# Side-chain swaps in a minibinder against ThiS

How can a helical binder cover exposed hydrophobic side chains while also satisfying the charges and backbone groups beside them? This site on ThiS, a sulfur carrier protein from Fusobacterium, poses that problem: its strands bear valine and leucine, and its loops mix oily, acidic and basic residues.

Target sequence: MKIILNGVEEEIEKEIILKEFIEKTSIEKNITLSGAVVLINDNLIKKDNWQDVTIKENDVVEVLVFVSGG

Starting minibinder, 91 residues: GPDFILDYIRILGNMKKNSDDPELRRALRRAIIDLAYLFRNWYRLSDEEVEDVLRDLRNIVNSFDVPGIDEVRRIVEDLIRRARRQRAAEQ

This is the structural model for those sequences.
């Protein structure tokens, strides 16, 4: 199934819990995403709710990392 | 707290979803990123730093001359007033 991640088309095997997606992406890219801000279809998903949200086909996902200096 | 910002992100996101104008979509995306930054850093930012973000938001909407930008400007000005009120209440 297809999604858009940070403007790039990505293929995922199936629907996935947002928290699991972030953890998997953090490991695969070898970057820390625990402080990221996540929007799905332009709706900000608070970190406390990442376990409660599922990424689905054709979702537009933005994962924003704000480094020092902002 | 900063939870009120989520309502504005949702409003701008719906406008972006409903627009096929690339310039309006760019303006909306830039505004949403500023709001996401403000939301994430609300307690870390000084009042002066918050004002810098609010000024950038105003500059974004004033830099675009496209159909629909006046509604975006009204939403941004409402957010600016609400953010200032919220900071004052948290003194």
């Amino acid at each position: 199934m297809k999604i858009i991640l940070n403007g790039v088309e990505e293929e995922i095997e199936k629907e996935i819990i947002l928290k699991e997606f972030i953890e998997k992406t953090s490991i695969e890219k070898n970057i820390t995403l625990s402080g990221a801000v996540v929007l799905i279809n332009d709706n900000l998903i608070k970190k406390d709710n990442w376990q409660d949200v599922t990424i689905k086909e054709n979702d537009v996902v933005e994962v924003l990392v704000f480094v020092s200096g902002g | 707290g900063p939870d009120f910002i989520l309502d504005y992100i949702r409003i701008l996101g719906n406008m972006k979803k409903n627009s096929d104008d690339p310039e309006l979509r760019r303006a909306l995306r830039r505004a949403i990123i500023d709001l996401a930054y403000l939301f994430r850093n609300w307690y870390r930012l000084s009042d002066e730093e918050v004002e810098d973000v609010l000024r950038d938001l105003r500059n974004i909407v004033n830099s675009f001359d496209v159909p629909g930008i006046d509604e975006v400007r009204r939403i941004v000005e409402d957010l600016i007033r609400r953010a200032r009120r919220q900071r004052a209440a948290e003194q």

Every verdict on binding comes from a predicted interface, so structures and outcomes alike are computed, not measured. Each step makes one swap in the best design so far and is compared with that design.

## Ile33 to Tyr

What does Ile33 to Tyr do on binder helix 2? It is predicted to boost binding and is carried forward. Isoleucine only grazes target Leu64 and Phe66, whereas the tyrosine ring rests on Leu64, probably covering it better.

The binder also shifts. Its Lys17 gains a hydrogen bond to target Asn43, and its Arg10 settles against target Leu44, near the like-charged Lys46. Binder Asp3 loses its salt bridge to that lysine, and binder Leu6 leaves both Leu44 and Lys46.

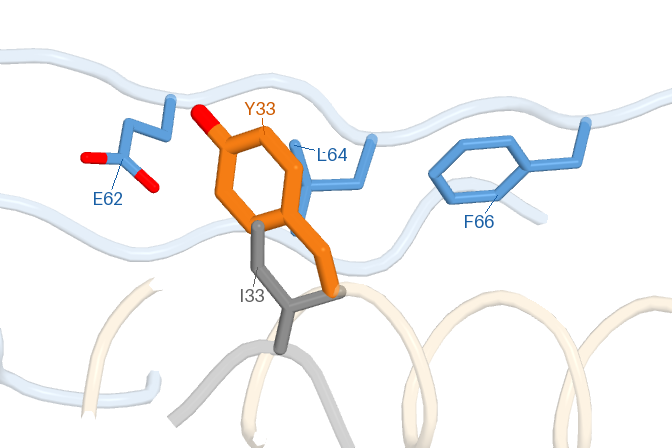
Ile33 to Tyr, with the old side chain gray, the new one orange, and target Glu62, Leu64 and Phe66 blue. In every panel, a dashed line is a polar contact in that particular model; only those that persist from model to model count as bonds in the text.

## Arg30 to Met

How does Arg30 to Met fare on helix 2? Predicted affinity is lower, so arginine stays. Neither residue touches the target consistently. Binder Arg10 is no longer close to target Lys46, which does not explain the loss.

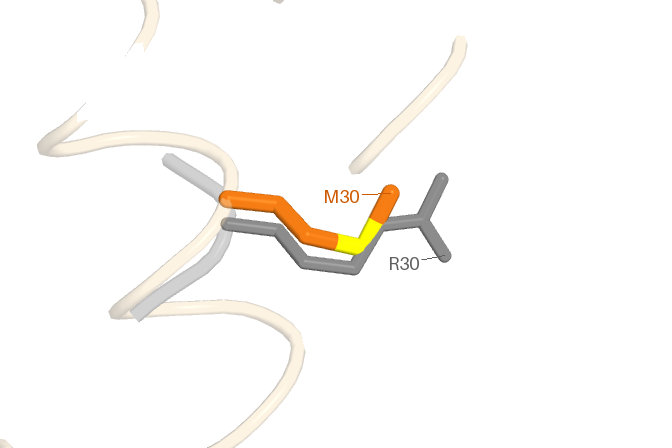
Arg30 to Met, with no target residue near enough to draw.

## Lys16 to Ala

What follows from Lys16 to Ala on helix 1? The predicted loss is large. Lysine lies against target Asp42 and forms a salt bridge with it. Alanine cannot pair with that charge, which may be why the variant has no reliable placement.

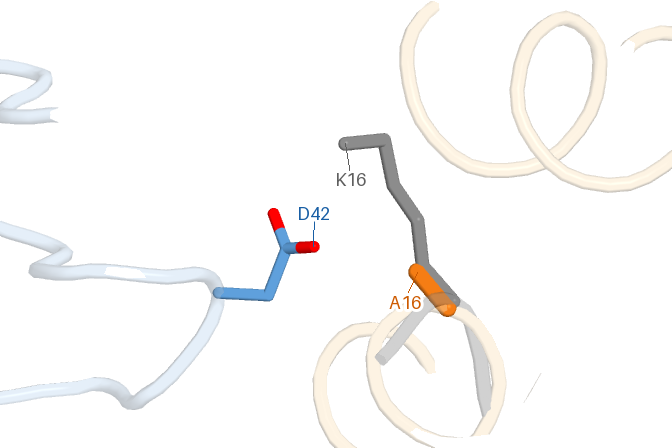
Lys16 to Ala, overlaid on the earlier pose, with target Asp42.

## Ala36 to Ile

Does Ala36 to Ile on helix 2 matter? Predicted affinity is about the same, and alanine stays. Its methyl group nestles among target Val37, Leu64 and Phe66. Isoleucine keeps only Leu64, in a different pose, suggesting that the binder moves to accommodate it.

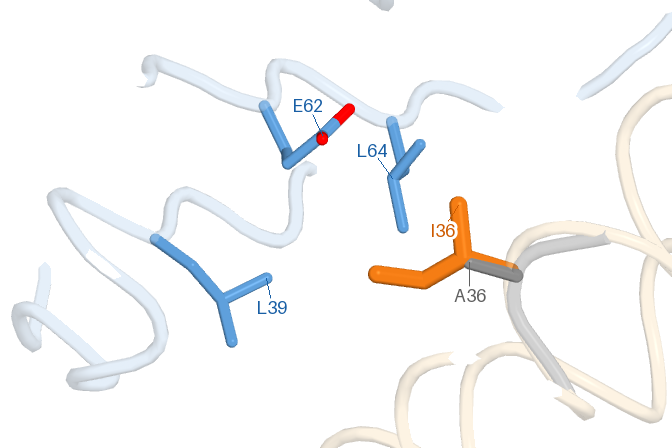
Ala36 to Ile, the old binder overlaid on the new pose, with target Leu39, Glu62 and Leu64.

## Ala36 to Arg

What about Ala36 to Arg? This swap is expected to hurt greatly, and no dependable pose emerges. A long, charged side chain probably fits poorly into alanine's hydrophobic niche.

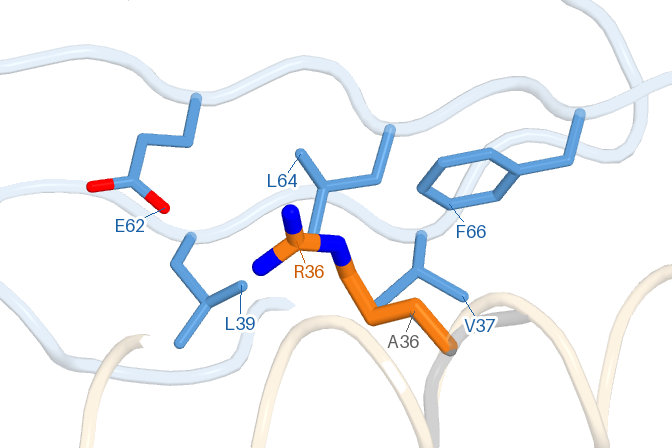
Ala36 to Arg, overlaid on the earlier pose, with target Val37, Leu39, Glu62, Leu64 and Phe66.

## Ala36 to Met

How does Ala36 to Met compare? It is predicted to diminish binding sharply, leaving the binder's position uncertain. Methionine is nonpolar, like the target residues around alanine, so its length is the likelier problem.

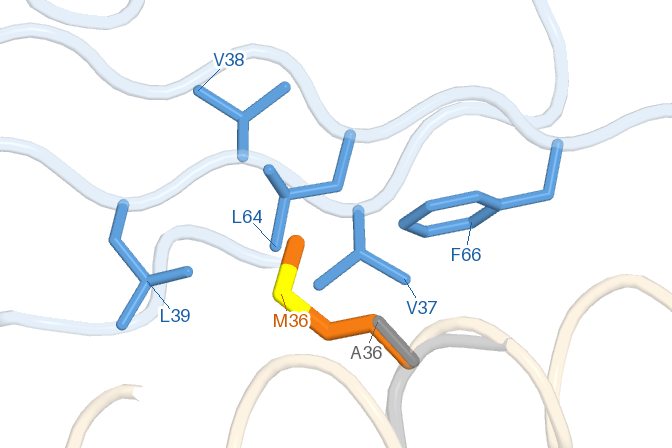
Ala36 to Met, overlaid on the earlier pose, with target Val37, Val38, Leu39, Leu64 and Phe66.

## Ala36 to Leu

And Ala36 to Leu? Predicted affinity is far lower, with no trustworthy contacts to replace alanine's. Leucine is the same size as the tolerated isoleucine, so shape seems to matter alongside bulk.

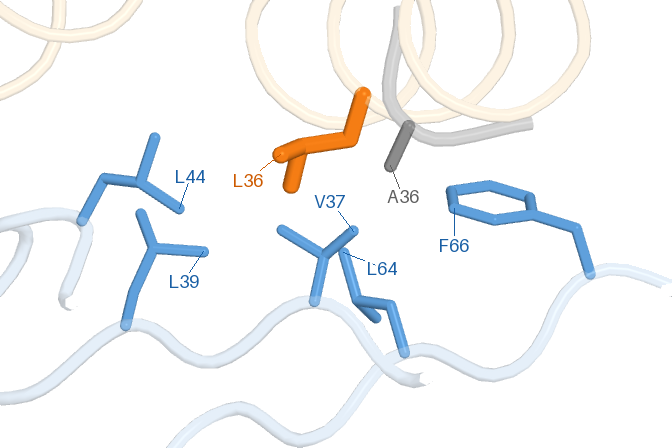
Ala36 to Leu, with target Val37, Leu39, Leu44, Leu64 and Phe66.

## Ile32 to Leu

What comes of Ile32 to Leu on helix 2? It brings a large predicted loss, and the variant cannot be placed with confidence. Isoleucine only brushes target Leu39 and Leu64, too little to explain the result.

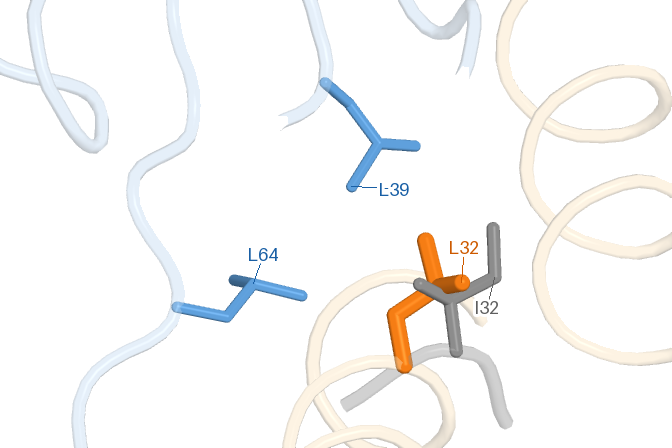
Ile32 to Leu, with target Leu39 and Leu64.

## Tyr33 to Leu

How does the design respond to Tyr33 to Leu? Predicted affinity is much lower, and the pose is unresolved. Tyrosine rests on target Leu64. Since both leucine and isoleucine do worse, the ring's reach or flat face may be what counts.

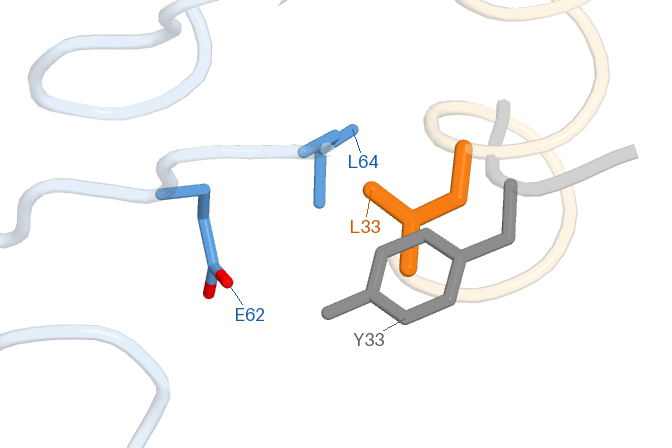
Tyr33 to Leu, with target Glu62 and Leu64.

## Lys17 to Ser

What is the effect of Lys17 to Ser on helix 1? It is expected to hurt. Lysine lies along target Asn43 and hydrogen-bonds to it. Serine touches target Asp42 instead, apparently too short to keep that bond.

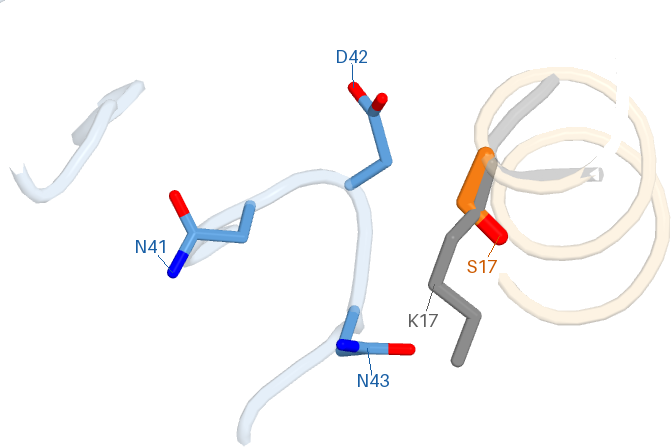
Lys17 to Ser, with target Asn41, Asp42 and Asn43.

## Phe39 to Asp

Does Phe39 to Asp on helix 2 make a difference? Predicted binding is essentially unchanged, and phenylalanine stays. The ring sits against target Val37, which aspartate scarcely reaches, so that contact appears dispensable here.

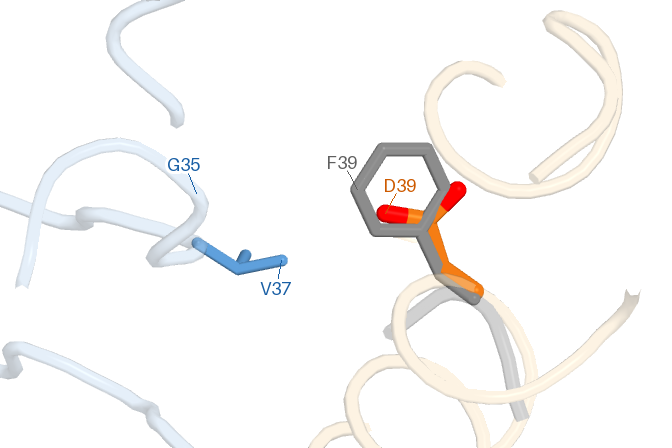
Phe39 to Asp, with target Gly35 and Val37.

## Lys16 to Ser

Where does Lys16 to Ser lead? It is predicted to diminish binding greatly, with no reliable pose. Serine is polar but, like alanine, cannot form lysine's salt bridge with target Asp42. Charge and reach both seem important.

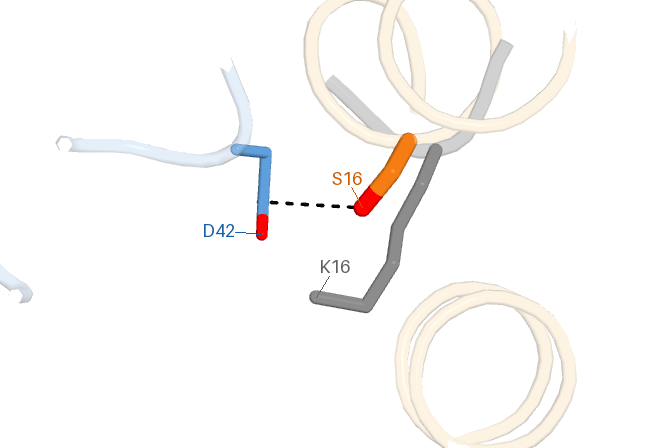
Lys16 to Ser, with target Asp42.

## Arg10 to Glu

What happens when Arg10 to Glu reverses a charge on helix 1? The predicted gain is large, and the swap is kept. Both residues lie against target Leu44, but glutamate removes a positive charge near target Lys46, which now forms a salt bridge with binder Asp7. Trading repulsion for attraction is the likely reason.

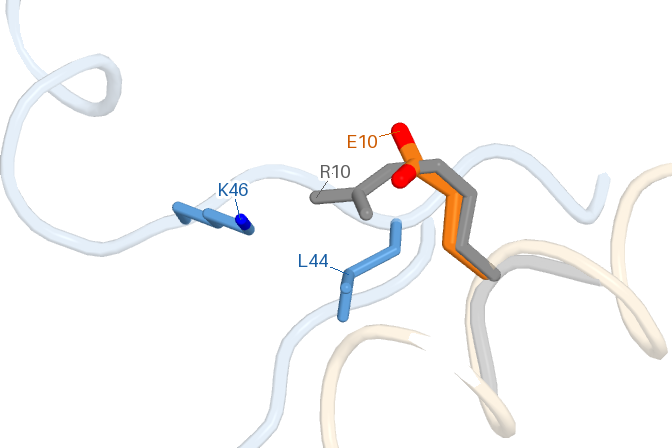
Arg10 to Glu, with target Leu44 and Lys46.

## Phe39 to Ile

How does Phe39 to Ile turn out? Predicted affinity is far lower. The contact with target Val37 fades, binder Arg40 picks up target Val65, and binder Asp7 loses its bridge to target Lys46. Aspartate at 39 also gives up most of the Val37 contact, harmlessly in the earlier design, so the lost bridge is a more plausible cause.

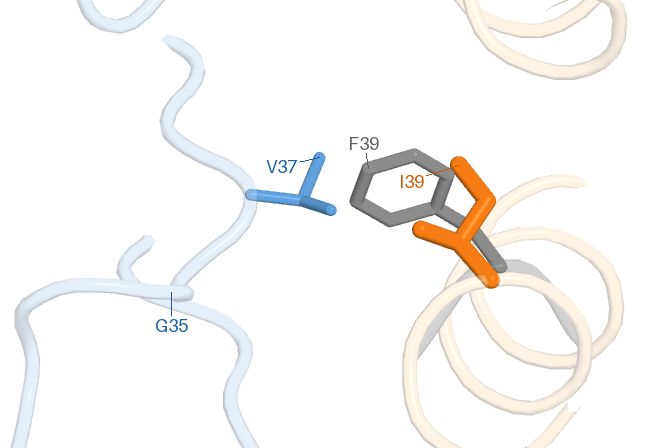
Phe39 to Ile, with target Gly35 and Val37.

## Arg40 to Gln

What does Arg40 to Gln bring to helix 2? It is expected to help and is carried forward. Arginine touches target Gly35 and Phe66, hydrogen-bonding to the backbone of Gly35. Glutamine bonds to the target backbone at Gly35, Leu64 and Phe66 while resting against Val37 and Val65. Its amide both donates and accepts hydrogen bonds, which probably suits exposed backbone.

Binder Tyr33 also gains contact with target Phe66, and binder Asn41 hydrogen-bonds to that residue's backbone.

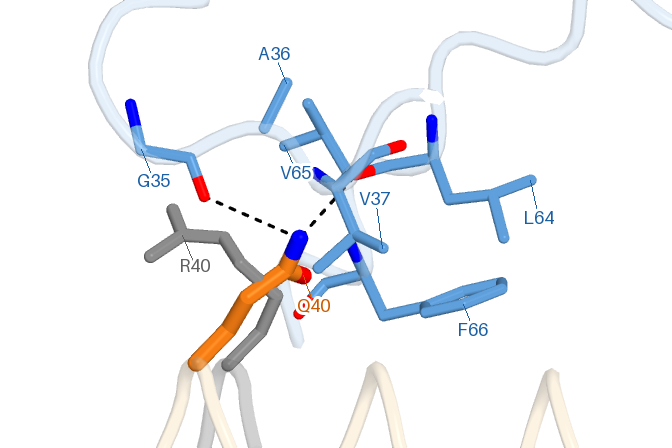
Arg40 to Gln, with target Gly35, Ala36, Val37, Leu64, Val65 and Phe66.

## Ala36 to Arg, with Glu10 and Gln40

How does Ala36 to Arg fare in this setting? The predicted loss is again large, and alanine stays. Alanine touches target Val37, Leu64 and Phe66; arginine meets Leu39, Leu64 and Glu62, forming a salt bridge with the glutamate.

The pose shifts: binder Pro2 reaches target Phe66, binder Leu6 reaches Val37, and binder Ile9 moves from Val37 to Leu39. Binder Asp7 and Glu10 lose target Lys46 and Leu44, respectively. The new bridge apparently cannot repay this disruption.

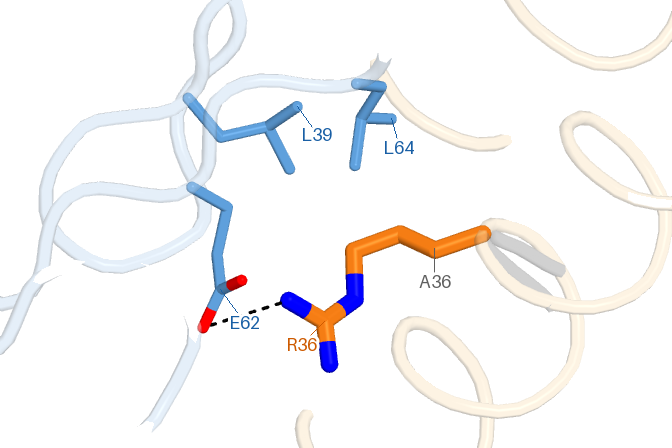
Ala36 to Arg, the old binder overlaid on the new pose, with target Leu39, Glu62 and Leu64.

## What this target wants from a binder

The best design overall combines Ile33 to Tyr, Arg10 to Glu and Arg40 to Gln. Its interface is confidently modelled, and its predicted affinity is far higher than the start's.

Final sequence: GPDFILDYIEILGNMKKNSDDPELRRALRRAIYDLAYLFQNWYRLSDEEVEDVLRDLRNIVNSFDVPGIDEVRRIVEDLIRRARRQRAAEQ

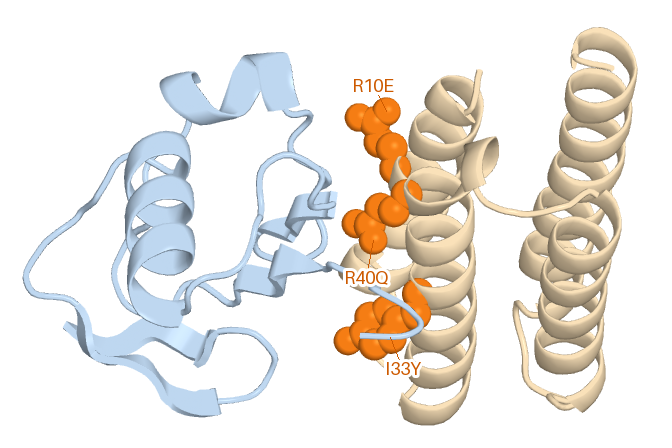
The final complex, with the target pale blue, the binder pale orange, and side chains that differ from the start as orange spheres.

On binder helix 1, the predictions favor side chains that complement the target's loops: acidic Asp7 and Glu10 toward target Lys46 and Leu44, Lys16 to pair with target Asp42, and Lys17 to hydrogen-bond with target Asn43.

On helix 2, they favor a close fit around target Val37, Leu64 and Phe66: an aromatic ring at 33, a small alanine at 36, and amides at 40 and 41 to engage the backbone.

They disfavor arginine at binder position 10, short replacements for Lys16 or Lys17, and arginine, methionine or leucine at 36. They also favor retaining Arg30 and Ile32, for reasons the contacts leave open. Chemical similarity alone is a poor guide, since position 39 tolerates aspartate in one design yet suffers a large predicted loss with isoleucine in another.